The target is taurine--pyruvate aminotransferase from Pseudomonadota.

Target sequence: MAIANLKALRDENHVTNVRDNTGPYLQKTLREVFDNHPLIGEVQGTGLVAALQFAEDKSTRRRFANENELAWRCRTIGFEEGVIIRSTLGRMIMAPALIAGRSELDELVEKTKRAIDRTAKEAGLL

Starting antibody Fv, with VH and VL each numbered sequentially: VH: QVQLVQSGAEVKKPGASVKVSCKASGYTFTDYYIHWVRQAPGQGLEWMGYIDPDDGSPKYNEKFKGKATMTSDTSASTAYMELSSLRSDDTAVYYCARLPIGHVGMDYWGQGTTVTVSS VL: DIVMTQSPSTLSASVGDRVTITCKASQSVLFLLAWYQQKPGKAPKLLISDAGTLESGVPSRFSGSGSGTEFTLTISSLQPDDFATYFCQQGRNRIFTFGQGTKLEIK

Co-folded model of the target and the binder:
């Protein structure tokens, strides 16, 4: 009974921390890094769930004909960099753990950018 | 081959103006910011501002607002910086450098333009 | 403005040494930090971007690490060509600040 109450309080603290701290932090950090990135047309998400959309023309959000290949390469390169990214239809999706702190989120954003830039360089886009 | 070539050295009297040019070649001029960075004799590097040559909008370090005017001529692939009301403490080497959009590292630099202000 | 403070200001070392230069930011700059090398009479040369990404053509003995407020540049085995002044530079929110520089001298 006391153990179950302590687990419930801990789970509520993680949810509150995501709502008030790490979720807003991730969303702000992703936009700060990627809103001006030439190959990212949109930053989407809420809390600790986010997606980055490849775009060929940022202003019109026109997508690459080969966007699935780019996102798949970015996932593969992300694994080499030590970040787990899912790829779906030209989107790179991340969902870090609920317990992730700001330093882990900084590392996630850094490695994701490195993977995107390596993917773009490999494809002759940068 | 990416290259930034700056105009030659200038000697000016206090109160004069100077306009330094930075001609870019070997890349698509409108895809990169052009930054201006100064280095006074024996001193470190000081960021002055940049111009976005795609739309002609500048961003200045607050210290240099009203002192520096940054412009570009896309048809000539050239960025300009004009310094007004020169003082002796404006004596420095002035560099242009390009910044890839989405990055913070200036990957190519001009050779520098020495501006000397003396009475 | 974010102040970038380098240490040491001057470093004496011998060929073959491992050297480390540090850069501290007055507030977090995430990973948005670059390292430059400058030789007398020459423009700065970009070595590292995004705290740890080695630029093309830069020898692999150079490496960068850190995030937030503390960063290091490491040269694993110093070569004669490496005696120069080194600068860090942050670029968060497209406002740019250089550290004061670290002069690396031959012992």
């Amino acid at each position: 009974m006391a153990i179950a109450n302590l687990k419930a309080l801990r789970d509520e603290n993680h949810v509150t921390n995501v709502r008030d701290n790490t979720g807003p932090y991730l969303q702000k950090t992703l936009r700060e890094v990627f809103d001006n990135h030439p190959l990212i047309g949109e930053v989407q998400g809420t809390g600790l769930v986010a997606a980055l959309q490849f775009a060929e023309d940022k202003s019109t959000r026109r997508r690459f004909a080969n966007e699935n290949e780019l996102a798949w390469r970015c996932r593969t390169i992300g694994f080499e960099e030590g970040v787990i990214i899912r790829s779906t239809l030209g989107r790179m999706i991340m969902a870090p753990a609920l317990i992730a702190g700001r330093s882990e989120l900084d590392e996630l954003v850094e490695k994701t950018k490195r993977a995107i830039d390596r993917t773009a360089k490999e494809a002759g886009l940068l | 081959q990416v290259q930034l070539v700056q105009s030659g050295a200038e000697v000016k009297k206090p109160g004069a103006s100077v306009k330094v040019s930075c001609k870019a070649s070997g890349y698509t001029f409108t895809d990169y910011y052009i930054h201006w960075v100064r280095q006074a004799p024996g001193q470190g590097l000081e960021w002055m501002g940049y111009i976005d040559p795609d739309d002609g909008s500048p961003k200045y370090n607050e210290k240099f607002k009203g002192k520096a005017t940054m412009t570009s001529d896309t048809s000539a692939s050239t960025a300009y910086m004009e310094l007004s009301s020169l003082r002796s403490d404006d004596t420095a080497v002035y560099y242009c450098a390009r910044l890839p959009i989405g990055h913070v590292g200036m990957d190519y630099w001009g050779q520098g333009t020495t501006v000397t202000v003396s009475s | 403005d974010i102040v970038m403070t380098q240490s040491p200001s001057t470093l004496s070392a011998s060929v073959g040494d491992r050297v480390t230069i540090t850069c501290k930011a007055s507030q977090s700059v995430l990973f948005l930090l670059a390292w430059y090398q400058q030789k007398p009479g020459k423009a700065p040369k970009l070595l590292i971007s995004d705290a740890g990404t080695l630029e093309s053509g830069v020898p692999s003995r150079f490496s960068g690490s850190g995030s937030g407020t503390e960063f290091t540049l490491t040269i694993s085995s110093l070569q004669p060509d490496d005696f120069a002044t080194y600068f860090c530079q942050q670029g968060r929110n497209r406002i740019f600040t250089f550290g004061q520089g670290t002069k690396l001298e031959i012992k």

Every structure and binding outcome here is computed; none comes from a measurement.

True or false: compared with the starting design, the first parent, VL Gly52→Arg changes binding very little?

Prediction: False; binding improves greatly. In CDR-L2, glycine only grazes target Arg114. Arginine lies against both Glu110 and Arg114 on a target helix and forms a salt bridge with Glu110. The added reach and charge pairing probably explain the gain. This mutant becomes the parent.

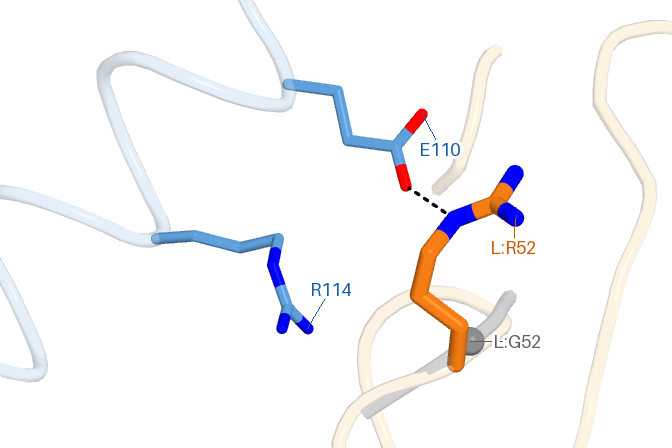
VL Gly52→Arg, with the old residue in gray, the new one in orange, and target Glu110 and Arg114 in blue. In every panel, a dashed line is a polar contact in that particular model; the text follows the consensus of the predictions, so the two can differ.

Would VL Arg92→Gly tighten or loosen the grip on the target?

Prediction: Loosen it, by a lot. This CDR-L3 arginine rests against target Glu32 and forms a salt bridge with it, despite the like charge of target Lys28 nearby. Glycine has no side chain to make either contact, which may be why the mutant cannot be placed reliably on the target. The parent stays.

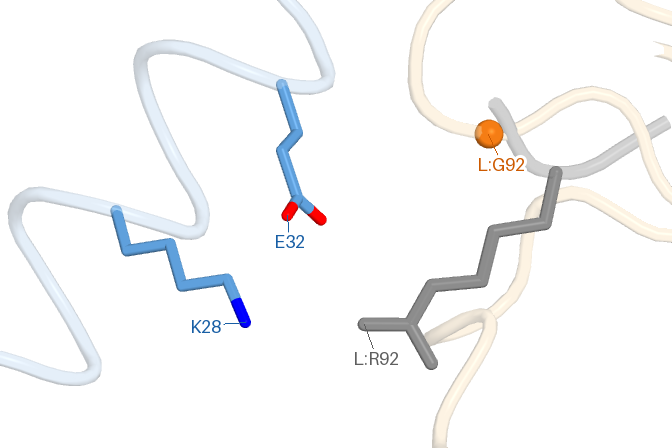
VL Arg92→Gly beside target Lys28 and Glu32.

What does VH Pro58→Thr do to binding?

Prediction: It leaves binding about unchanged. Neither proline nor threonine keeps a contact with the target from this CDR-H2 position. The swap is not carried forward.

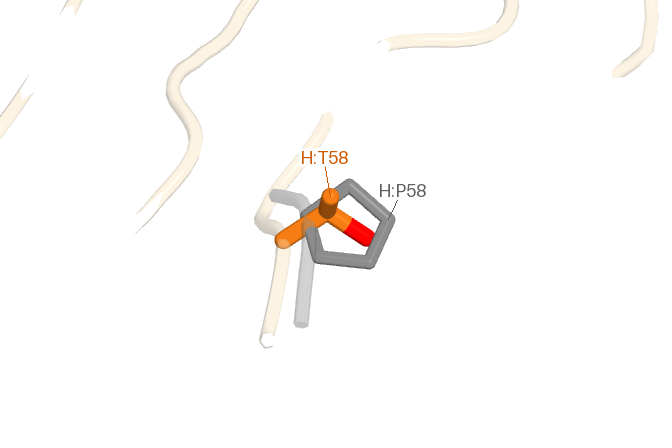
VH Pro58→Thr, with no target residue close enough to draw.

If VH Tyr33→Leu were made, would binding suffer?

Prediction: No, it would hold roughly steady. The CDR-H1 tyrosine hydrogen-bonds to target Asn36, while leucine makes no lasting contact. In the mutant, VL Arg94 settles against that same asparagine, perhaps offsetting the loss. The parent keeps its tyrosine.

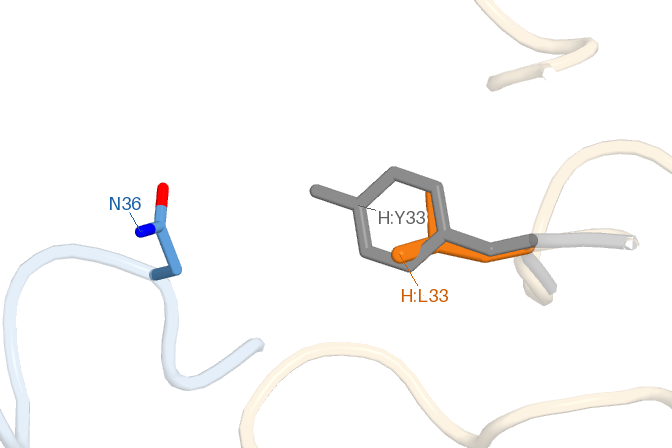
VH Tyr33→Leu beside target Asn36.

What is the verdict on VL Phe31→Pro: tighter, looser, or the same binding?

Prediction: Much looser. From CDR-L1, phenylalanine nestles among target Val33, Val109, Glu110 and Lys113, where the valines and the carbon stretches of the charged side chains offer a nonpolar surface. The mutant has no dependable binding pose. Proline probably cannot fill this space and may also distort the loop. The parent stands.

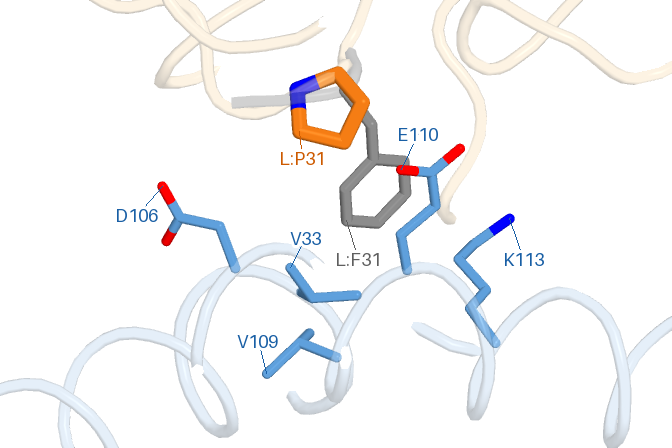
VL Phe31→Pro overlaid on the parent's pose, with target Val33, Val109, Glu110 and Lys113.

True or false: compared with the parent, VL Asn93→Ser with VL Arg94→Glu changes binding very little?

Prediction: False; binding deteriorates. In CDR-L3, serine only brushes target Glu32, as asparagine does. Glutamate gains a hydrogen bond to target Asn36, which arginine hardly reaches, so the contacts do not explain the decline. A more negative loop may suit the acidic neighborhood poorly, but neither swap is tested alone. Both are dropped.

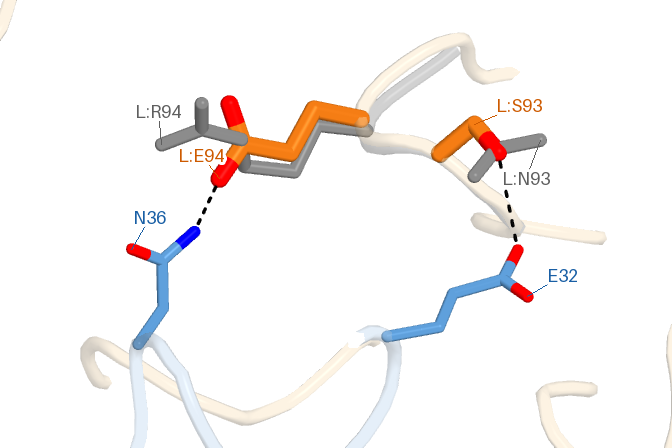
VL Asn93→Ser and VL Arg94→Glu beside target Glu32 and Asn36.

Would VH Val104→Ile with VL Leu30→Arg tighten or loosen the grip?

Prediction: Loosen it sharply. The CDR-H3 valine has no persistent target contact, and the CDR-L1 leucine skims target Tyr25, Thr29, Glu32 and Asp106. The mutant's position on the target is uncertain. A long, charged arginine might fit badly beside VL Phe31, though the blame cannot be assigned to either swap. The parent stays.

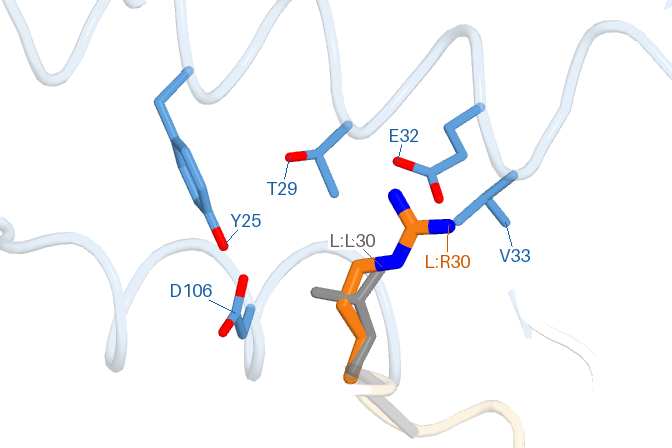
VL Leu30→Arg overlaid on the parent's pose, with target Tyr25, Thr29, Glu32 and Asp106.

What does VL Phe31→Met do to binding?

Prediction: It impairs binding severely. The ring that sits against target Val33, Val109, Glu110 and Lys113 is gone, and no trustworthy pose emerges. Methionine is also nonpolar, so the site appears to need the shape of a flat, rigid ring as well as its greasiness. Phenylalanine is retained.

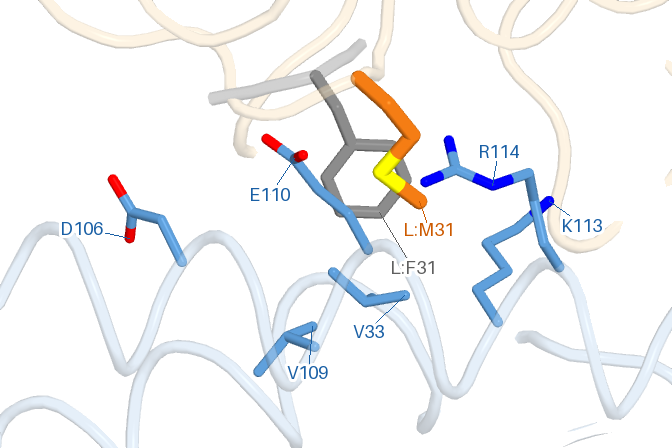
VL Phe31→Met among target Val33, Val109, Glu110 and Lys113.

If VH Gly102→Leu and VL Arg92→Glu were made together, would binding suffer?

Prediction: Yes, it would suffer badly. The CDR-H3 glycine lightly touches target Asn36, His37, Pro38 and Lys113, where leucine may not have room. Glutamate replaces the salt-bridge partner of target Glu32 with a like charge. Either swap could explain why the mutant finds no clear placement, and neither is kept.

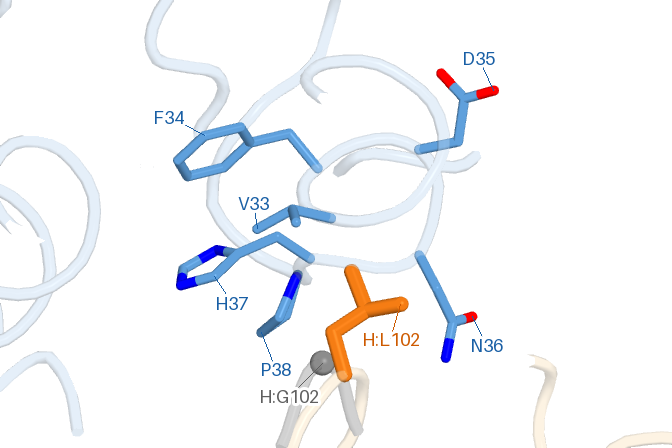
VH Gly102→Leu overlaid on the parent's pose, with target residues Val33 through Pro38.

What is the verdict on VL Thr53→Ser: tighter, looser, or the same?

Prediction: About the same. Both residues hydrogen-bond to target Arg114 from CDR-L2, suggesting that threonine's extra methyl group adds little. The parent is unchanged.

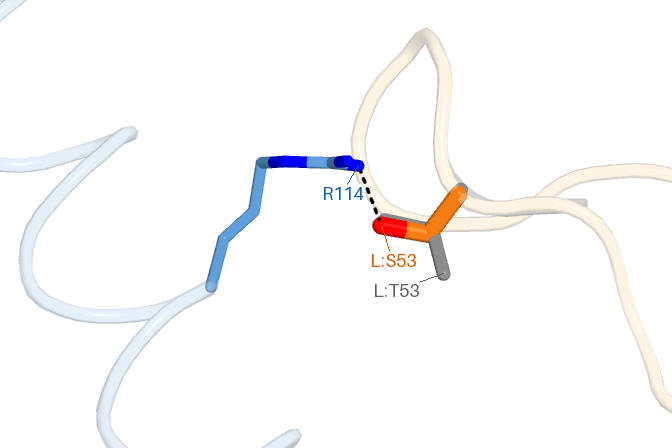
VL Thr53→Ser beside target Arg114.

True or false: compared with the parent, VL Thr53→Val with VL Asn93→Lys changes binding very little?

Prediction: False; binding improves. Valine trades the hydrogen bond to target Arg114 for packing against it. Lysine lies along target Glu32, which asparagine only grazes, although it also nears the positive target Lys28. Elsewhere, VL Arg52 stops packing against target Glu110, and VL Arg92 is no longer close to target Lys28. More contact and positive charge beside Glu32 may help, but the two swaps share the credit. This mutant becomes the parent.

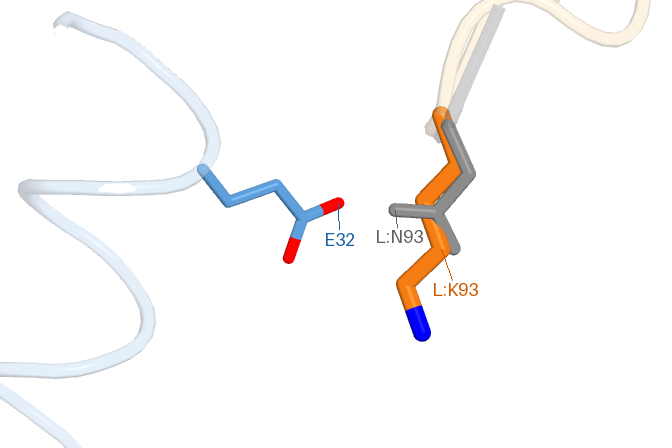
VL Asn93→Lys beside target Glu32.

Would VH Ile101→Lys tighten or loosen the grip?

Prediction: Tighten it. The CDR-H3 isoleucine presses against target Asn36, whereas lysine merely skims the target loop at Asn36, His37 and Pro38. However, VH Tyr33 now packs against target Asn36, and the backbone of VH Gly102 gains a hydrogen bond to target Lys113. The benefit therefore seems indirect, arising from how nearby residues settle. This mutant becomes the parent.

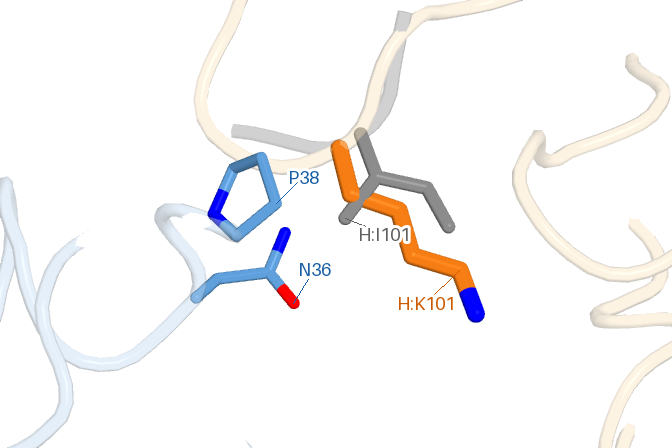
VH Ile101→Lys beside target Asn36 and Pro38.

What do VL Phe31→Tyr and VL Val53→Trp together do to binding?

Prediction: They impair it greatly, leaving no convincing pose. Tyrosine brings a polar hydroxyl to the patch around target Val33 and Val109, and tryptophan puts a bulky ring where valine meets target Arg114. A buried hydroxyl, crowding or both could be responsible. The parent stands.

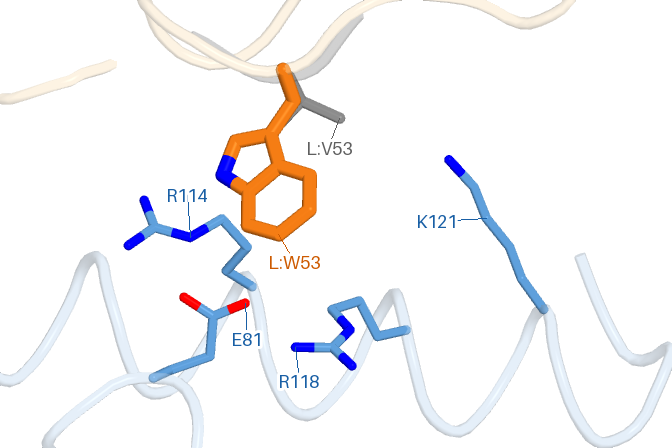
VL Val53→Trp overlaid on the parent's pose, with target Glu81, Arg114, Arg118 and Lys121.

If VL Val53→Gly were made, would binding suffer?

Prediction: No, it would stay about level. Glycine gives up most of valine's contact with target Arg114, so that packing seems dispensable. This hints that VL Lys93 matters more in the earlier paired swap with valine. The parent keeps VL Val53.

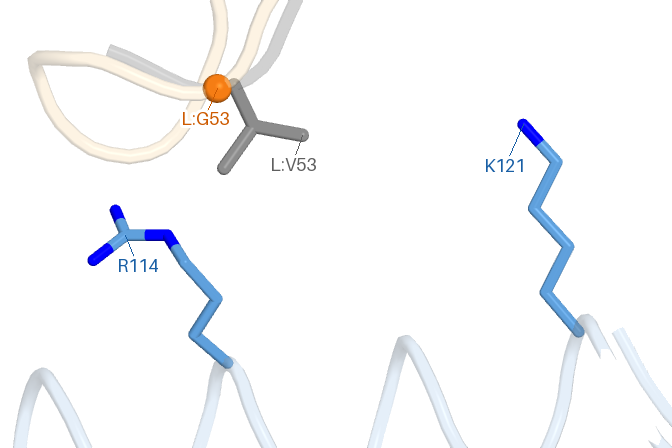
VL Val53→Gly with target Arg114 and Lys121.

What is the verdict on VL Asp50→Thr: tighter, looser, or the same?

Prediction: Looser. The CDR-L2 aspartate forms a salt bridge with target Lys113, while threonine only brushes target Glu110 and Lys113. VH Tyr33 also loses its packing against target Asn36, and VH His103 its hydrogen bond to target Asp117. These losses apparently outweigh removing a like charge near Asp117 and gaining a salt bridge between VL Arg94 and target Asp35. The swap is dropped.

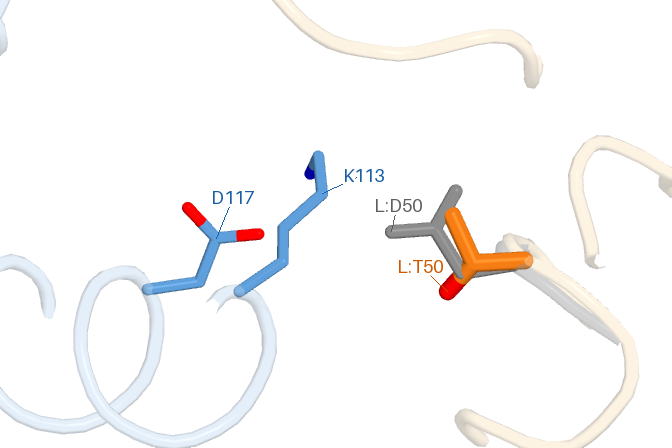
VL Asp50→Thr beside target Lys113 and Asp117.

True or false: compared with the parent, VL Arg92→Lys changes binding very little?

Prediction: False; binding deteriorates. Lysine still rests against target Glu32 but loses the salt bridge. Positive charge alone seems insufficient, and arginine's longer reach and forked tip probably suit this carboxylate better. The retained packing may explain why lysine costs less than glycine does. Arginine stays.

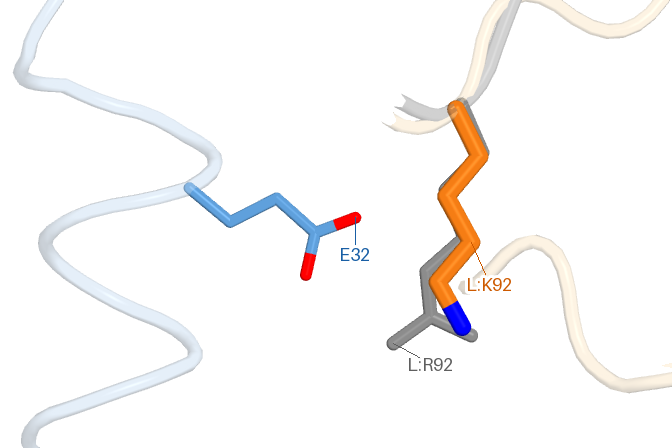
VL Arg92→Lys beside target Glu32.

Would VL Phe31→Asn with VL Arg92→Ser tighten or loosen the grip?

Prediction: Loosen it drastically. Small polar residues replace both the ring on the target's nonpolar patch and the salt-bridge partner of target Glu32, and the mutant cannot be positioned with confidence. The single swaps at these positions suggest that both losses contribute. The parent stays.

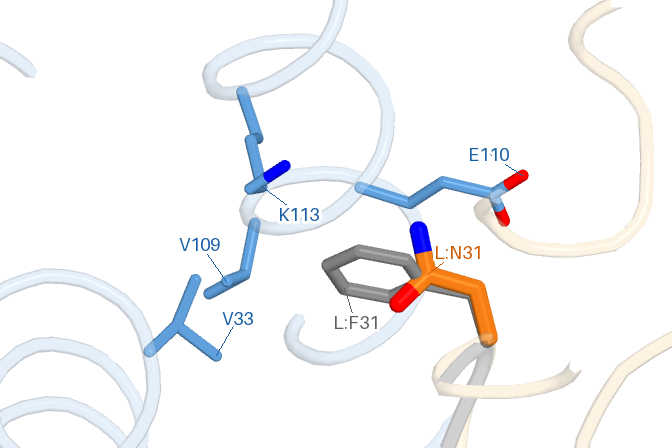
VL Phe31→Asn overlaid on the parent's pose, with target Val33, Val109, Glu110 and Lys113.

The best design overall carries VL Gly52→Arg, VL Thr53→Val, VL Asn93→Lys and VH Ile101→Lys, and is predicted to bind far better than the start.

Its sequence: VH: QVQLVQSGAEVKKPGASVKVSCKASGYTFTDYYIHWVRQAPGQGLEWMGYIDPDDGSPKYNEKFKGKATMTSDTSASTAYMELSSLRSDDTAVYYCARLPKGHVGMDYWGQGTTVTVSS VL: DIVMTQSPSTLSASVGDRVTITCKASQSVLFLLAWYQQKPGKAPKLLISDARVLESGVPSRFSGSGSGTEFTLTISSLQPDDFATYFCQQGRKRIFTFGQGTKLEIK

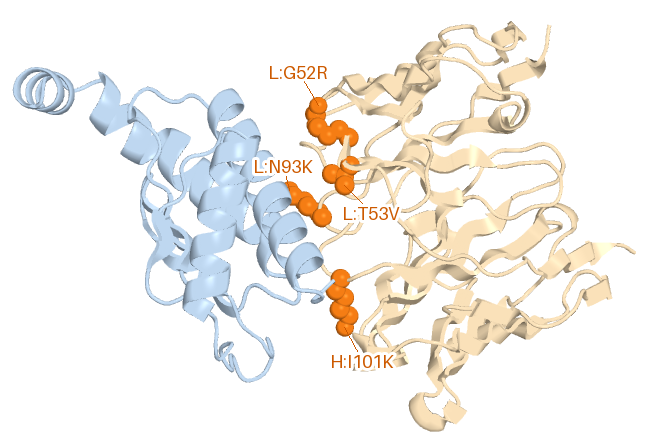
The whole final complex, with the target in pale blue, the binder in pale orange, and side chains that differ from the start as orange spheres.

Against this target, the predictions favor a nonpolar anchor surrounded by matched charges. The anchor is VL Phe31, seated among target Val33, Val109, Glu110 and Lys113. Around it, VL Arg92 pairs with target Glu32, VL Arg52 with target Glu110, and VL Asp50 with target Lys113. Lysine is favored at VH position 101 and probably at VL position 93. CDR-H3 adds hydrogen bonds from the VH Gly102 backbone to target Asn36 and Lys113, and from VH His103 to target Asp117. VL position 53 accepts several small residues, and VH positions 33 and 58 tolerate the swaps tried.

The predictions argue against replacing VL Phe31, even with nonpolar methionine, and against giving up the salt bridges, even by putting lysine in place of VL Arg92. With less certainty, because the evidence comes from paired swaps, they also disfavor acidic residues in CDR-L3, arginine at VL position 30, and added bulk at VH position 102 or VL position 53.